Q: A lone tryptophan sits in a strand at this site on a DUF1566 domain-containing protein from a Myxococcales bacterium. What suits the surface around it?

The target sequence: MTRRAATAAALLLLPGLVRADAPTGQYEAYLSTQITISDAKTHLQWTRAVPAGQQSLSQIVCSTRLPSVRELATLLDNEPATVYDDKGLPQRIYIDTNAFPGTPRGNFWTSTATPEGKVFVVNFGTGEISLVDPAVTKAHVRCVVNY

The starting minibinder, 94 residues long: MSIKEEREELKKKVEKLKEKNRKSGNRATEIVIISLLMLLGFLPYPDQFDEESDLLEEFVEELRERGLITDEVADEALEIIDEAKEVVERARSQ

This is the structural model for those sequences.
């Protein structure tokens, strides 16, 4: 094993590692106990879980920061996975569910706004990006940081 | 003290730990530090905080057992997690 591989792969050699089913090499290997996910393609590190419920934009508090729409869109997986609702019915989700288990199917806030004050959101239940009025919208949040 | 104020105090402790370890170049330590910051985002959500803090404690112990972080980093990280748990417990009990 090369020194670069050993250094970059310190977590990859651990038993119990889970590999994401997103495009090869996007997410670094992670432990099941890990509460963050590292994206090697973008050098972004994400919260793995999201706070329960939907919140107004003014209520969002990231200890790190809110992602831009461009950043959050890098988590969209155009090959949707299947998740099951509380009645056992199959639903599509456009994100790697091994990397991001329990991601809600709905809108997620971004920091990207238009001059008119509308804000881009990303919907992982549909795979779509749209504009919303933050004064009357609640959505989920996934915080991010550069590494 | 409010949750927001308690979060800022804990964040200062995480930043201090980050500064102490800036020159190590240790990727596992960096992941622990970022995980601590992201855990603080769950302080207003007691049930989720319990789940996330338990996972992070297990993660820190696993890294220590494998020699991927030092005992000093592990002990300081666990101390910050314990302080954060006290914040949540105070908020829960009023």
């Amino acid at each position: 094993m090369t020194r670069r591989a050993a250094t970059a792969a310190a977590l990859l050699l651990l038993p119990g590692l889970v590999r994401a089913d997103a495009p090869t090499g996007q997410y670094e290997a992670y432990l099941s106990t890990q509460i963050t996910i590292s994206d090697a393609k973008t050098h972004l590190q994400w919260t793995r879980a999201v706070p329960a419920g939907q919140q107004s934009l003014s209520q969002i508090v990231c200890s790190t920061r809110l992602p831009s729409v461009r950043e959050l869109a890098t988590l969209l997986d155009n090959e949707p996975a299947t998740v099951y609702d509380d009645k056992g019915l199959p639903q599509r989700i456009y994100i790697d569910t091994n990397a991001f288990p329990g991601t809600p199917r709905g809108n997620f806030w971004t920091s990207t706004a238009t001059p008119e004050g509308k804000v881009f959101v990303v919907n992982f239940g549909t795979g779509e990006i749209s504009l919303v009025d933050p004064a009357v919208t609640k959505a989920h949040v996934r915080c991010v940081v550069n590494y | 003290m409010s949750i927001k104020e308690e979060r800022e105090e804990l964040k200062k402790k995480v930043e201090k730990l980050k500064e102490k370890n800036r020159k190590s170049g240790n990727r596992a330590t960096e992941i622990v530090i970022i995980s601590l910051l992201m855990l603080l985002g769950f302080l207003p959500y007691p049930d989720q905080f319990d789940e996330e803090s338990d996972l992070l404690e297990e993660f820190v112990e696993e890294l220590r057992e494998r020699g991927l972080i030092t005992d000093e980093v592990a002990d300081e990280a666990l101390e910050i997690i314990d302080e954060a748990k006290e914040v949540v417990e105070r908020a829960r009990s009023q």

A: Each step tests that by comparing replacements in the binder with the parent, the best design so far. Structures and binding effects alike are computed, not measured, and may be mistaken.

Q: The binder's loop residue Tyr45 rests on target Pro51. Does p.Tyr45Glu strengthen or weaken the complex?

A: It is predicted to weaken it, so tyrosine stays. Glutamate only grazes Pro51, probably a poor substitute for an aromatic face against the proline ring.

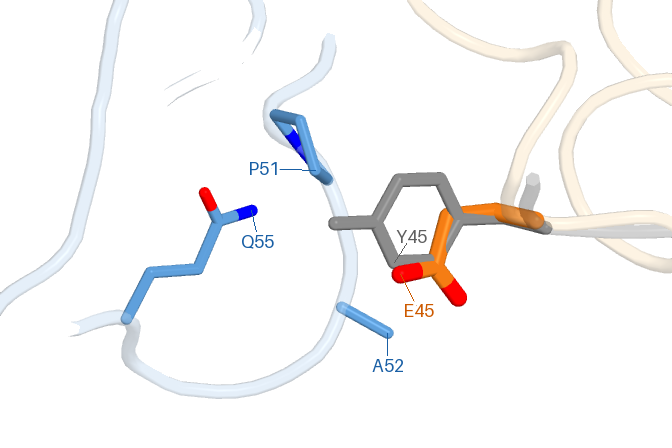
Here p.Tyr45Glu appears with the old side chain gray, the new one orange, and target Pro51, Ala52 and Gln55 blue. Dashes in these pictures mark polar contacts in a single prediction; the description keeps to bonds found in a majority of the models.

Q: Gly41, in the binder's second helix, hydrogen-bonds through its backbone to target Ser63. Would you keep p.Gly41Gln or drop it?

A: Drop it; predicted binding suffers greatly. No reliable pose emerges, perhaps because glutamine is too long for the space.

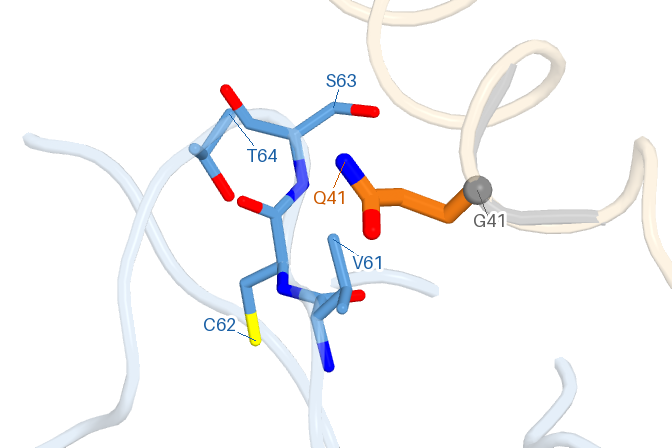
The p.Gly41Gln variant overlies the parent's pose beside target Val61, Cys62, Ser63 and Thr64.

Q: Next door, binder Phe42 lies against target Ala49, Val50 and Pro51. Weaker or stronger with p.Phe42Leu?

A: Stronger, as modelled, and this becomes the parent. Leucine hardly reaches Pro51, but binder Arg27 gains a hydrogen bond to target Gln45, and binder Glu52 meets target Ile35. The smaller side chain may let the binder settle differently.

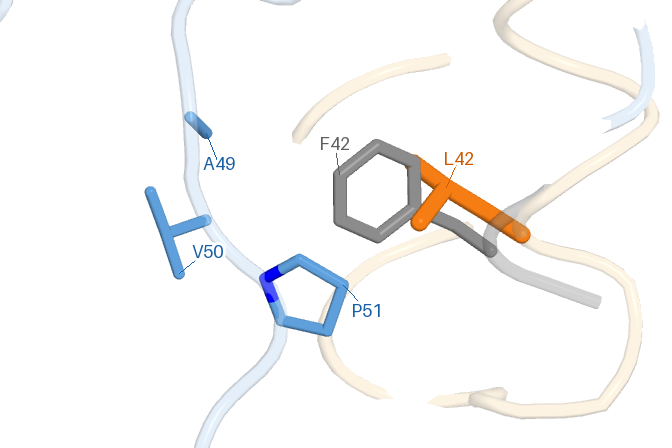
The p.Phe42Leu replacement is shown with target Ala49, Val50 and Pro51.

Q: Binder Met38, also in the second helix, nestles among target Thr36, Thr47, Thr64, Val144 and that tryptophan, Trp46. Does p.Met38Phe strengthen or weaken the complex?

A: It weakens it sharply in the prediction and is discarded. The binder's placement becomes uncertain; a rigid ring may not fit where flexible methionine does.

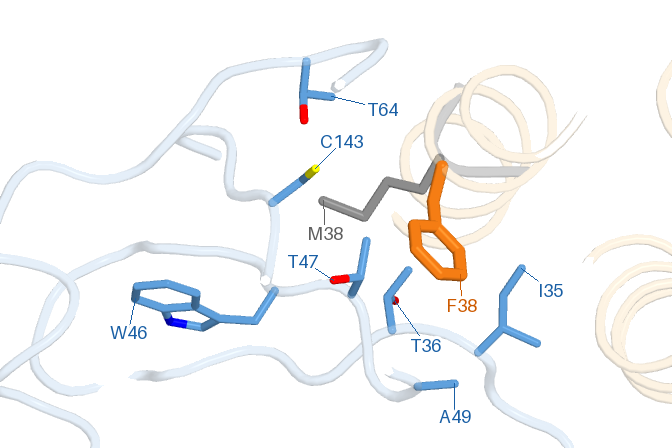
The p.Met38Phe variant overlies the parent's pose near target Thr36, Trp46, Thr47 and Thr64.

Q: With binder Met38 in that pocket and Leu42 skimming target Pro51, would you keep p.Met38Arg + p.Leu42Met?

A: Drop it; computed binding suffers badly, with no dependable pose. Burying arginine's charge is a plausible cause, though the two replacements aren't separated.

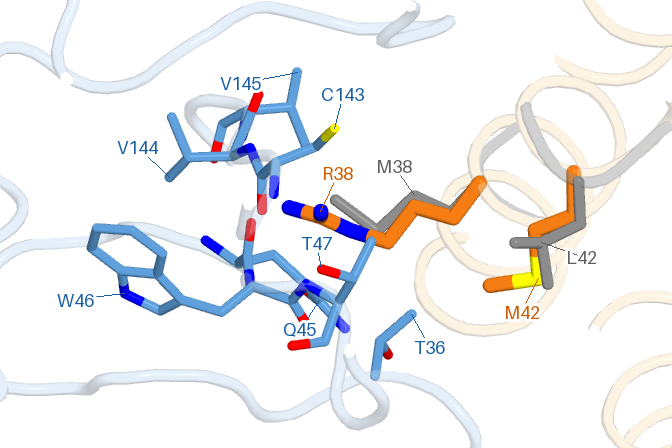
The p.Met38Arg + p.Leu42Met variant overlies the parent's pose near target Thr36, Trp46 and Val144.

Q: Binder Glu62, in the third helix, touches target Leu31. Changing it along with the pocket methionine gives p.Met38His + p.Glu62His: weaker or stronger?

A: Much weaker, by prediction, so the parent stands. There is no trustworthy pose to inspect. Histidine's polar ring may suit the pocket poorly, but either replacement could be responsible.

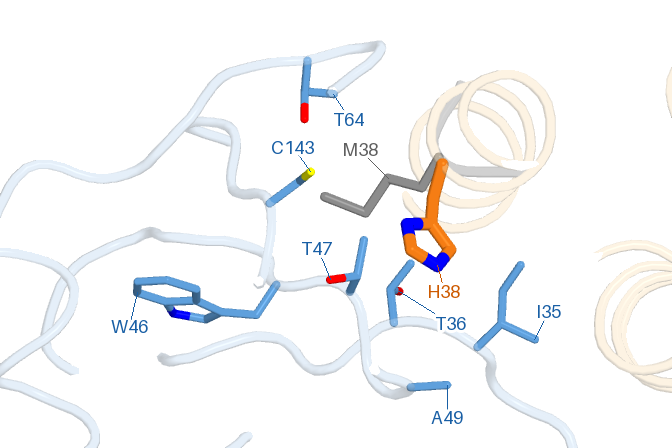
The p.Met38His replacement overlies the parent's pose near target Thr36, Trp46 and Thr64.

Q: The backbone of binder Leu37 hydrogen-bonds to target Ser63. Does p.Leu37Phe strengthen or weaken the complex?

A: It greatly weakens the modelled complex, so leucine stays. No clear placement emerges; the ring might crowd the target loop carrying Ser63.

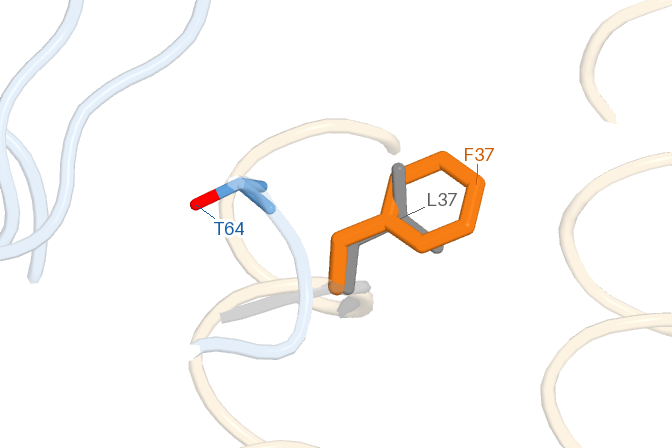
The p.Leu37Phe variant overlies the parent's pose beside target Thr64.

Q: Binder Gly41 offers that loop only its backbone bond to Ser63. Would you keep or drop p.Gly41Asp?

A: Keep it; predicted binding improves, making this the parent. Aspartate fits against target Val61, Cys62 and Ser63, hydrogen-bonding to both the serine's backbone and its side chain. Binder Leu37, Leu42 and Glu52 also gain contact with target Thr64, Pro51 and Ala49, respectively. Being shorter than glutamine, aspartate probably places its oxygens well without crowding the loop.

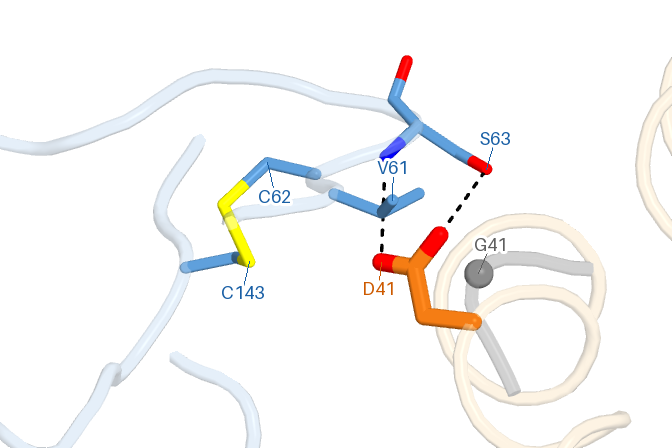
The p.Gly41Asp replacement is shown with target Val61, Cys62, Ser63 and Cys143.

Q: Val73, in the binder's fourth helix, has no lasting target contact. Weaker or stronger with p.Val73Leu?

A: Neither; the prediction is about the same, and valine stays. Leucine makes no steady contact either, which likely explains it.

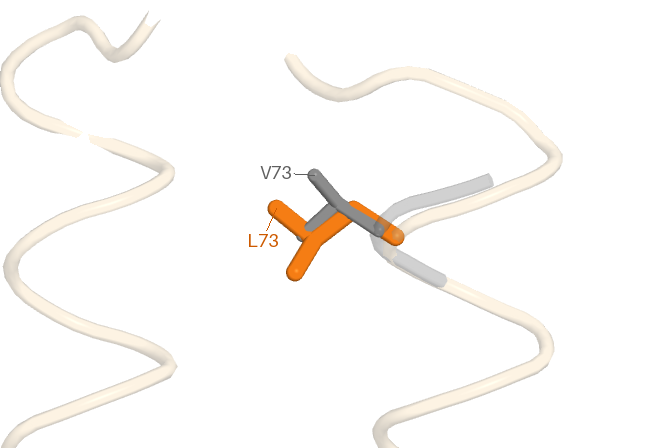
The p.Val73Leu replacement is shown with no target residue near enough to draw.

Q: Binder Leu37 now leans on target Thr64 besides bonding to Ser63. Does p.Leu37Phe strengthen or weaken this parent's complex?

A: It is computed to weaken it greatly and is set aside. Phenylalanine keeps the backbone bond but lies against Ser63 instead of Thr64, while binder Ile31 picks up target Gln34. Leucine's fit against Thr64 seems to matter.

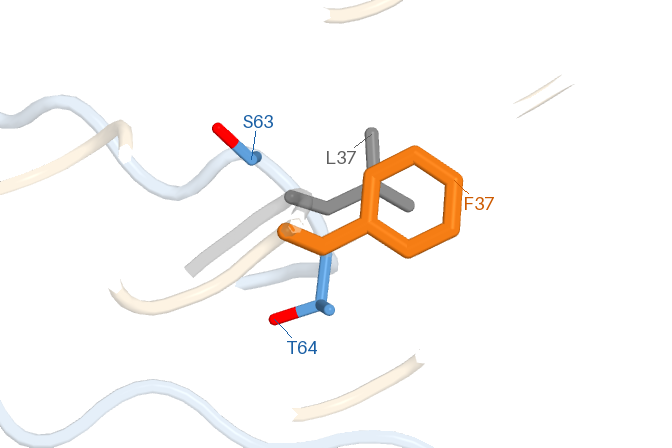
The p.Leu37Phe replacement is shown with target Ser63 and Thr64.

Q: Binder Met38 still occupies the pocket by target Trp46. Would you keep p.Met38Phe in this parent?

A: Drop it; expected binding falls steeply. The ring retains most pocket contacts but trades target Val144 for Cys143. Binder Leu37 shifts from target Thr64 to Ser63, and binder Arg27 and Glu52 lose target Gln45 and Ile35, respectively. The extra bulk apparently disturbs the wider interface.

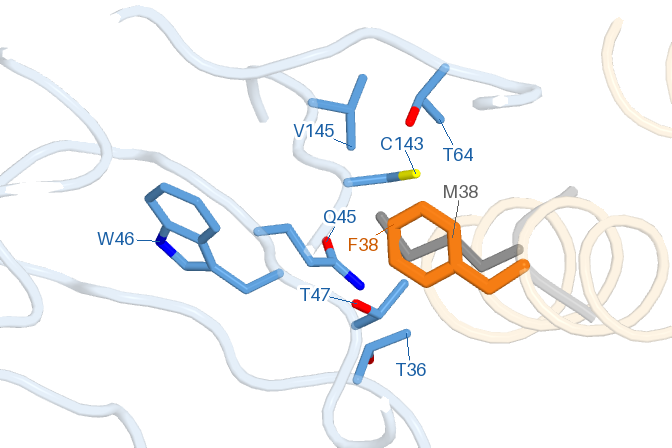
The p.Met38Phe replacement is shown with target Thr36, Trp46, Thr47, Thr64 and Cys143.

Q: Binder Asp41 hydrogen-bonds to target Ser63. Weaker or stronger with p.Asp41Leu?

A: Far weaker in the prediction, so aspartate stays. No convincing pose appears. Leucine is similar in shape, but its side chain cannot hydrogen-bond, which is the likely problem.

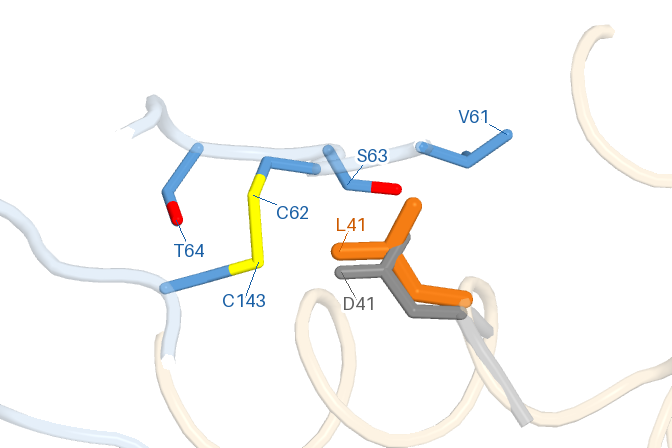
The p.Asp41Leu variant overlies the parent's pose near target Val61, Cys62 and Ser63.

Q: Val14, in the binder's first helix, lacks steady target contact, while Leu42 touches target Pro51. Does p.Val14Ile + p.Leu42Phe strengthen or weaken the complex?

A: It strengthens it, as computed, and both enter the parent. Ile14 makes no steady contact, while Phe42 again spans target Ala49, Val50 and Pro51. Binder Glu52 loosens from target Ile35 and Ala49, and Asp41 sits less snugly on target Ser63 but keeps its hydrogen bonds. Isoleucine might improve the binder's internal packing, yet neither replacement can take the credit, especially as leucine was favored at 42 earlier.

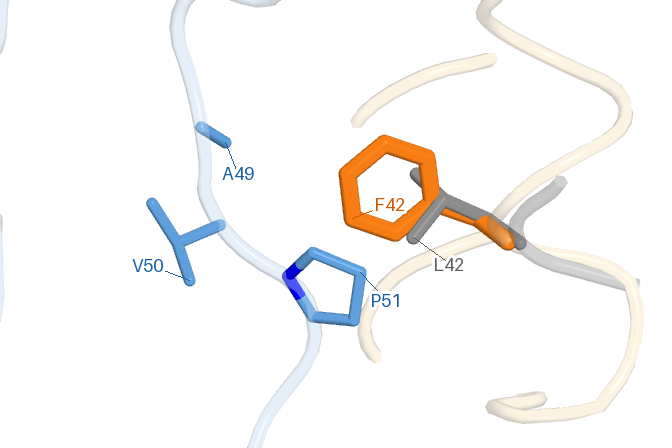
The p.Leu42Phe replacement is shown with target Ala49, Val50 and Pro51.

Q: Binder Arg27, in the second helix, forms a salt bridge with target Glu28, bonds to Ser38 and rests on Tyr147. Binder Glu52, in the third, just brushes target Ile35 and Ala49. Would you keep p.Arg27Glu + p.Glu52Leu?

A: Either way; predicted binding hardly shifts, and the parent stays. Glu27 retains only a faint touch on Tyr147, whereas Leu52 settles onto Ile35 and Ala49. Binder Tyr45 trades a hydrogen bond to target Gln55 for contact with Ala52, and binder Asp41 tucks against target Ser63. New nonpolar contact may offset the lost polar bonds.

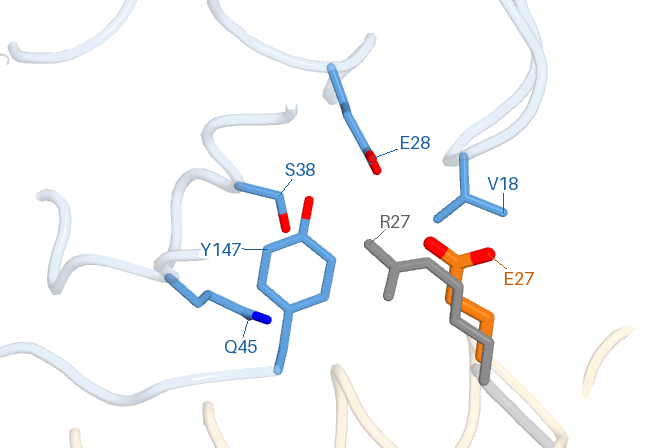
The p.Arg27Glu replacement is shown with target Glu28, Ser38 and Tyr147.

Q: In this parent, binder Asp41 touches target Cys62 and bonds to Ser63. Weaker or stronger with p.Asp41Leu?

A: Much weaker, as modelled, and it is dropped. The binder adopts a different pose, with leucine against target Phe120 and Ile129. This suggests aspartate's hydrogen bonds help hold it in place.

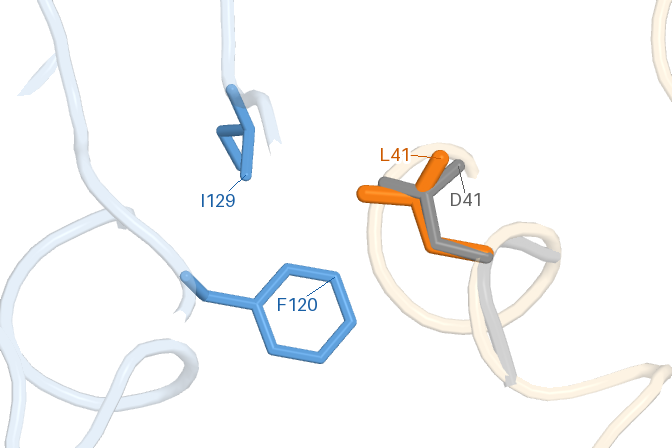
For p.Asp41Leu, the parent binder overlies the variant's pose near target Phe120 and Ile129.

Q: Binder Met38 fills its pocket, and Glu52 grazes target Ile35 and Ala49. Does p.Met38Arg + p.Glu52Arg strengthen or weaken the complex?

A: The predicted weakening is large, so neither is kept. No settled pose results. Charge in the pocket is again a suspect, though arginine at 38 is never tested alone.

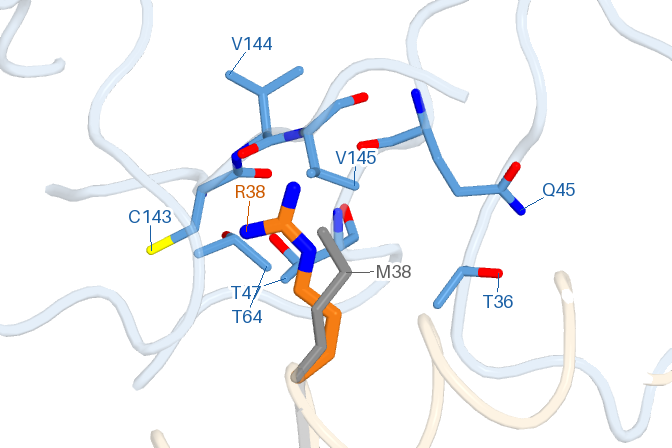
The p.Met38Arg replacement overlies the parent's pose near target Thr36, Thr47, Thr64 and Val144.

Q: Binder Glu62 lies against target Leu31. Would you keep or drop p.Glu62Met?

A: Drop it; computed binding suffers heavily. Methionine only skims target Leu31 and Thr33, a small change in contacts that doesn't explain so large a loss.

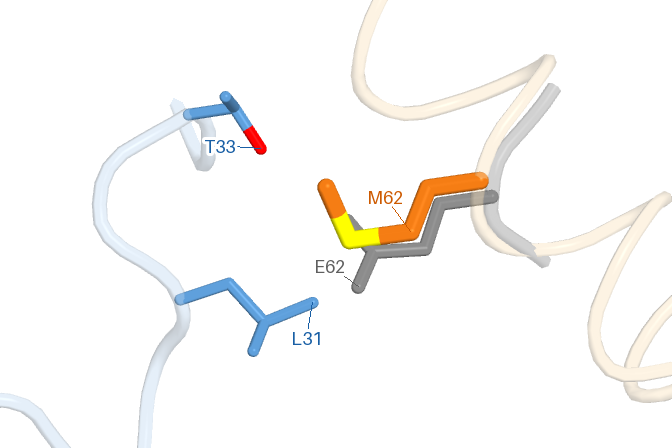
The p.Glu62Met replacement is shown with target Leu31 and Thr33.

Q: Which design comes out best?

A: The one carrying p.Val14Ile + p.Gly41Asp, with position 42 back to phenylalanine. It is predicted to bind far better than the start, with a confidently modelled interface.

Its sequence: MSIKEEREELKKKIEKLKEKNRKSGNRATEIVIISLLMLLDFLPYPDQFDEESDLLEEFVEELRERGLITDEVADEALEIIDEAKEVVERARSQ

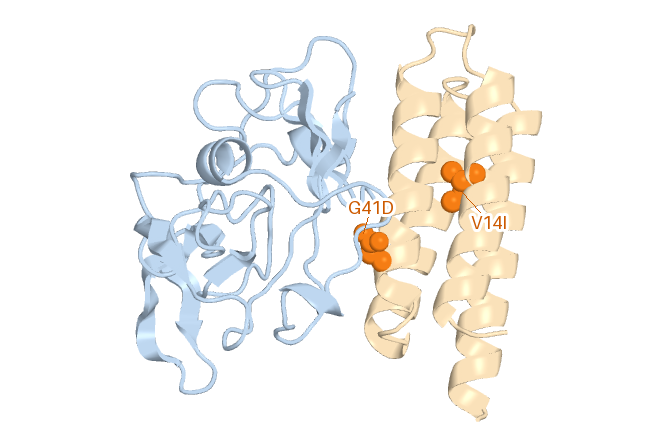
The whole complex shows the target pale blue, the binder pale orange, and the side chains from p.Val14Ile + p.Gly41Asp as orange spheres.

Q: What does this target want from a binder?

A: The predictions favor an interface centered on the binder's second helix: flexible, nonpolar Met38 beside target Trp46, Leu37 against target Thr64, and short, hydrogen-bonding Asp41 at target Ser63. Near target Pro51, they favor tyrosine over glutamate at binder position 45, and leucine or phenylalanine at 42, depending on context.

In the third helix they favor keeping Glu62. Binder Leu55, Leu56 and Phe59 cover the target loop from Leu31 to Ile35, and binder Gln48 bonds to the target's backbone, though these positions go untested. Binder Arg27's salt bridge appears dispensable, at least alongside leucine at 52.

In the binder, the predictions argue against phenylalanine at 37 or 38, glutamine or leucine at 41, and methionine at 62. Arginine and histidine at 38 also look unfavorable, although that evidence comes only from paired replacements.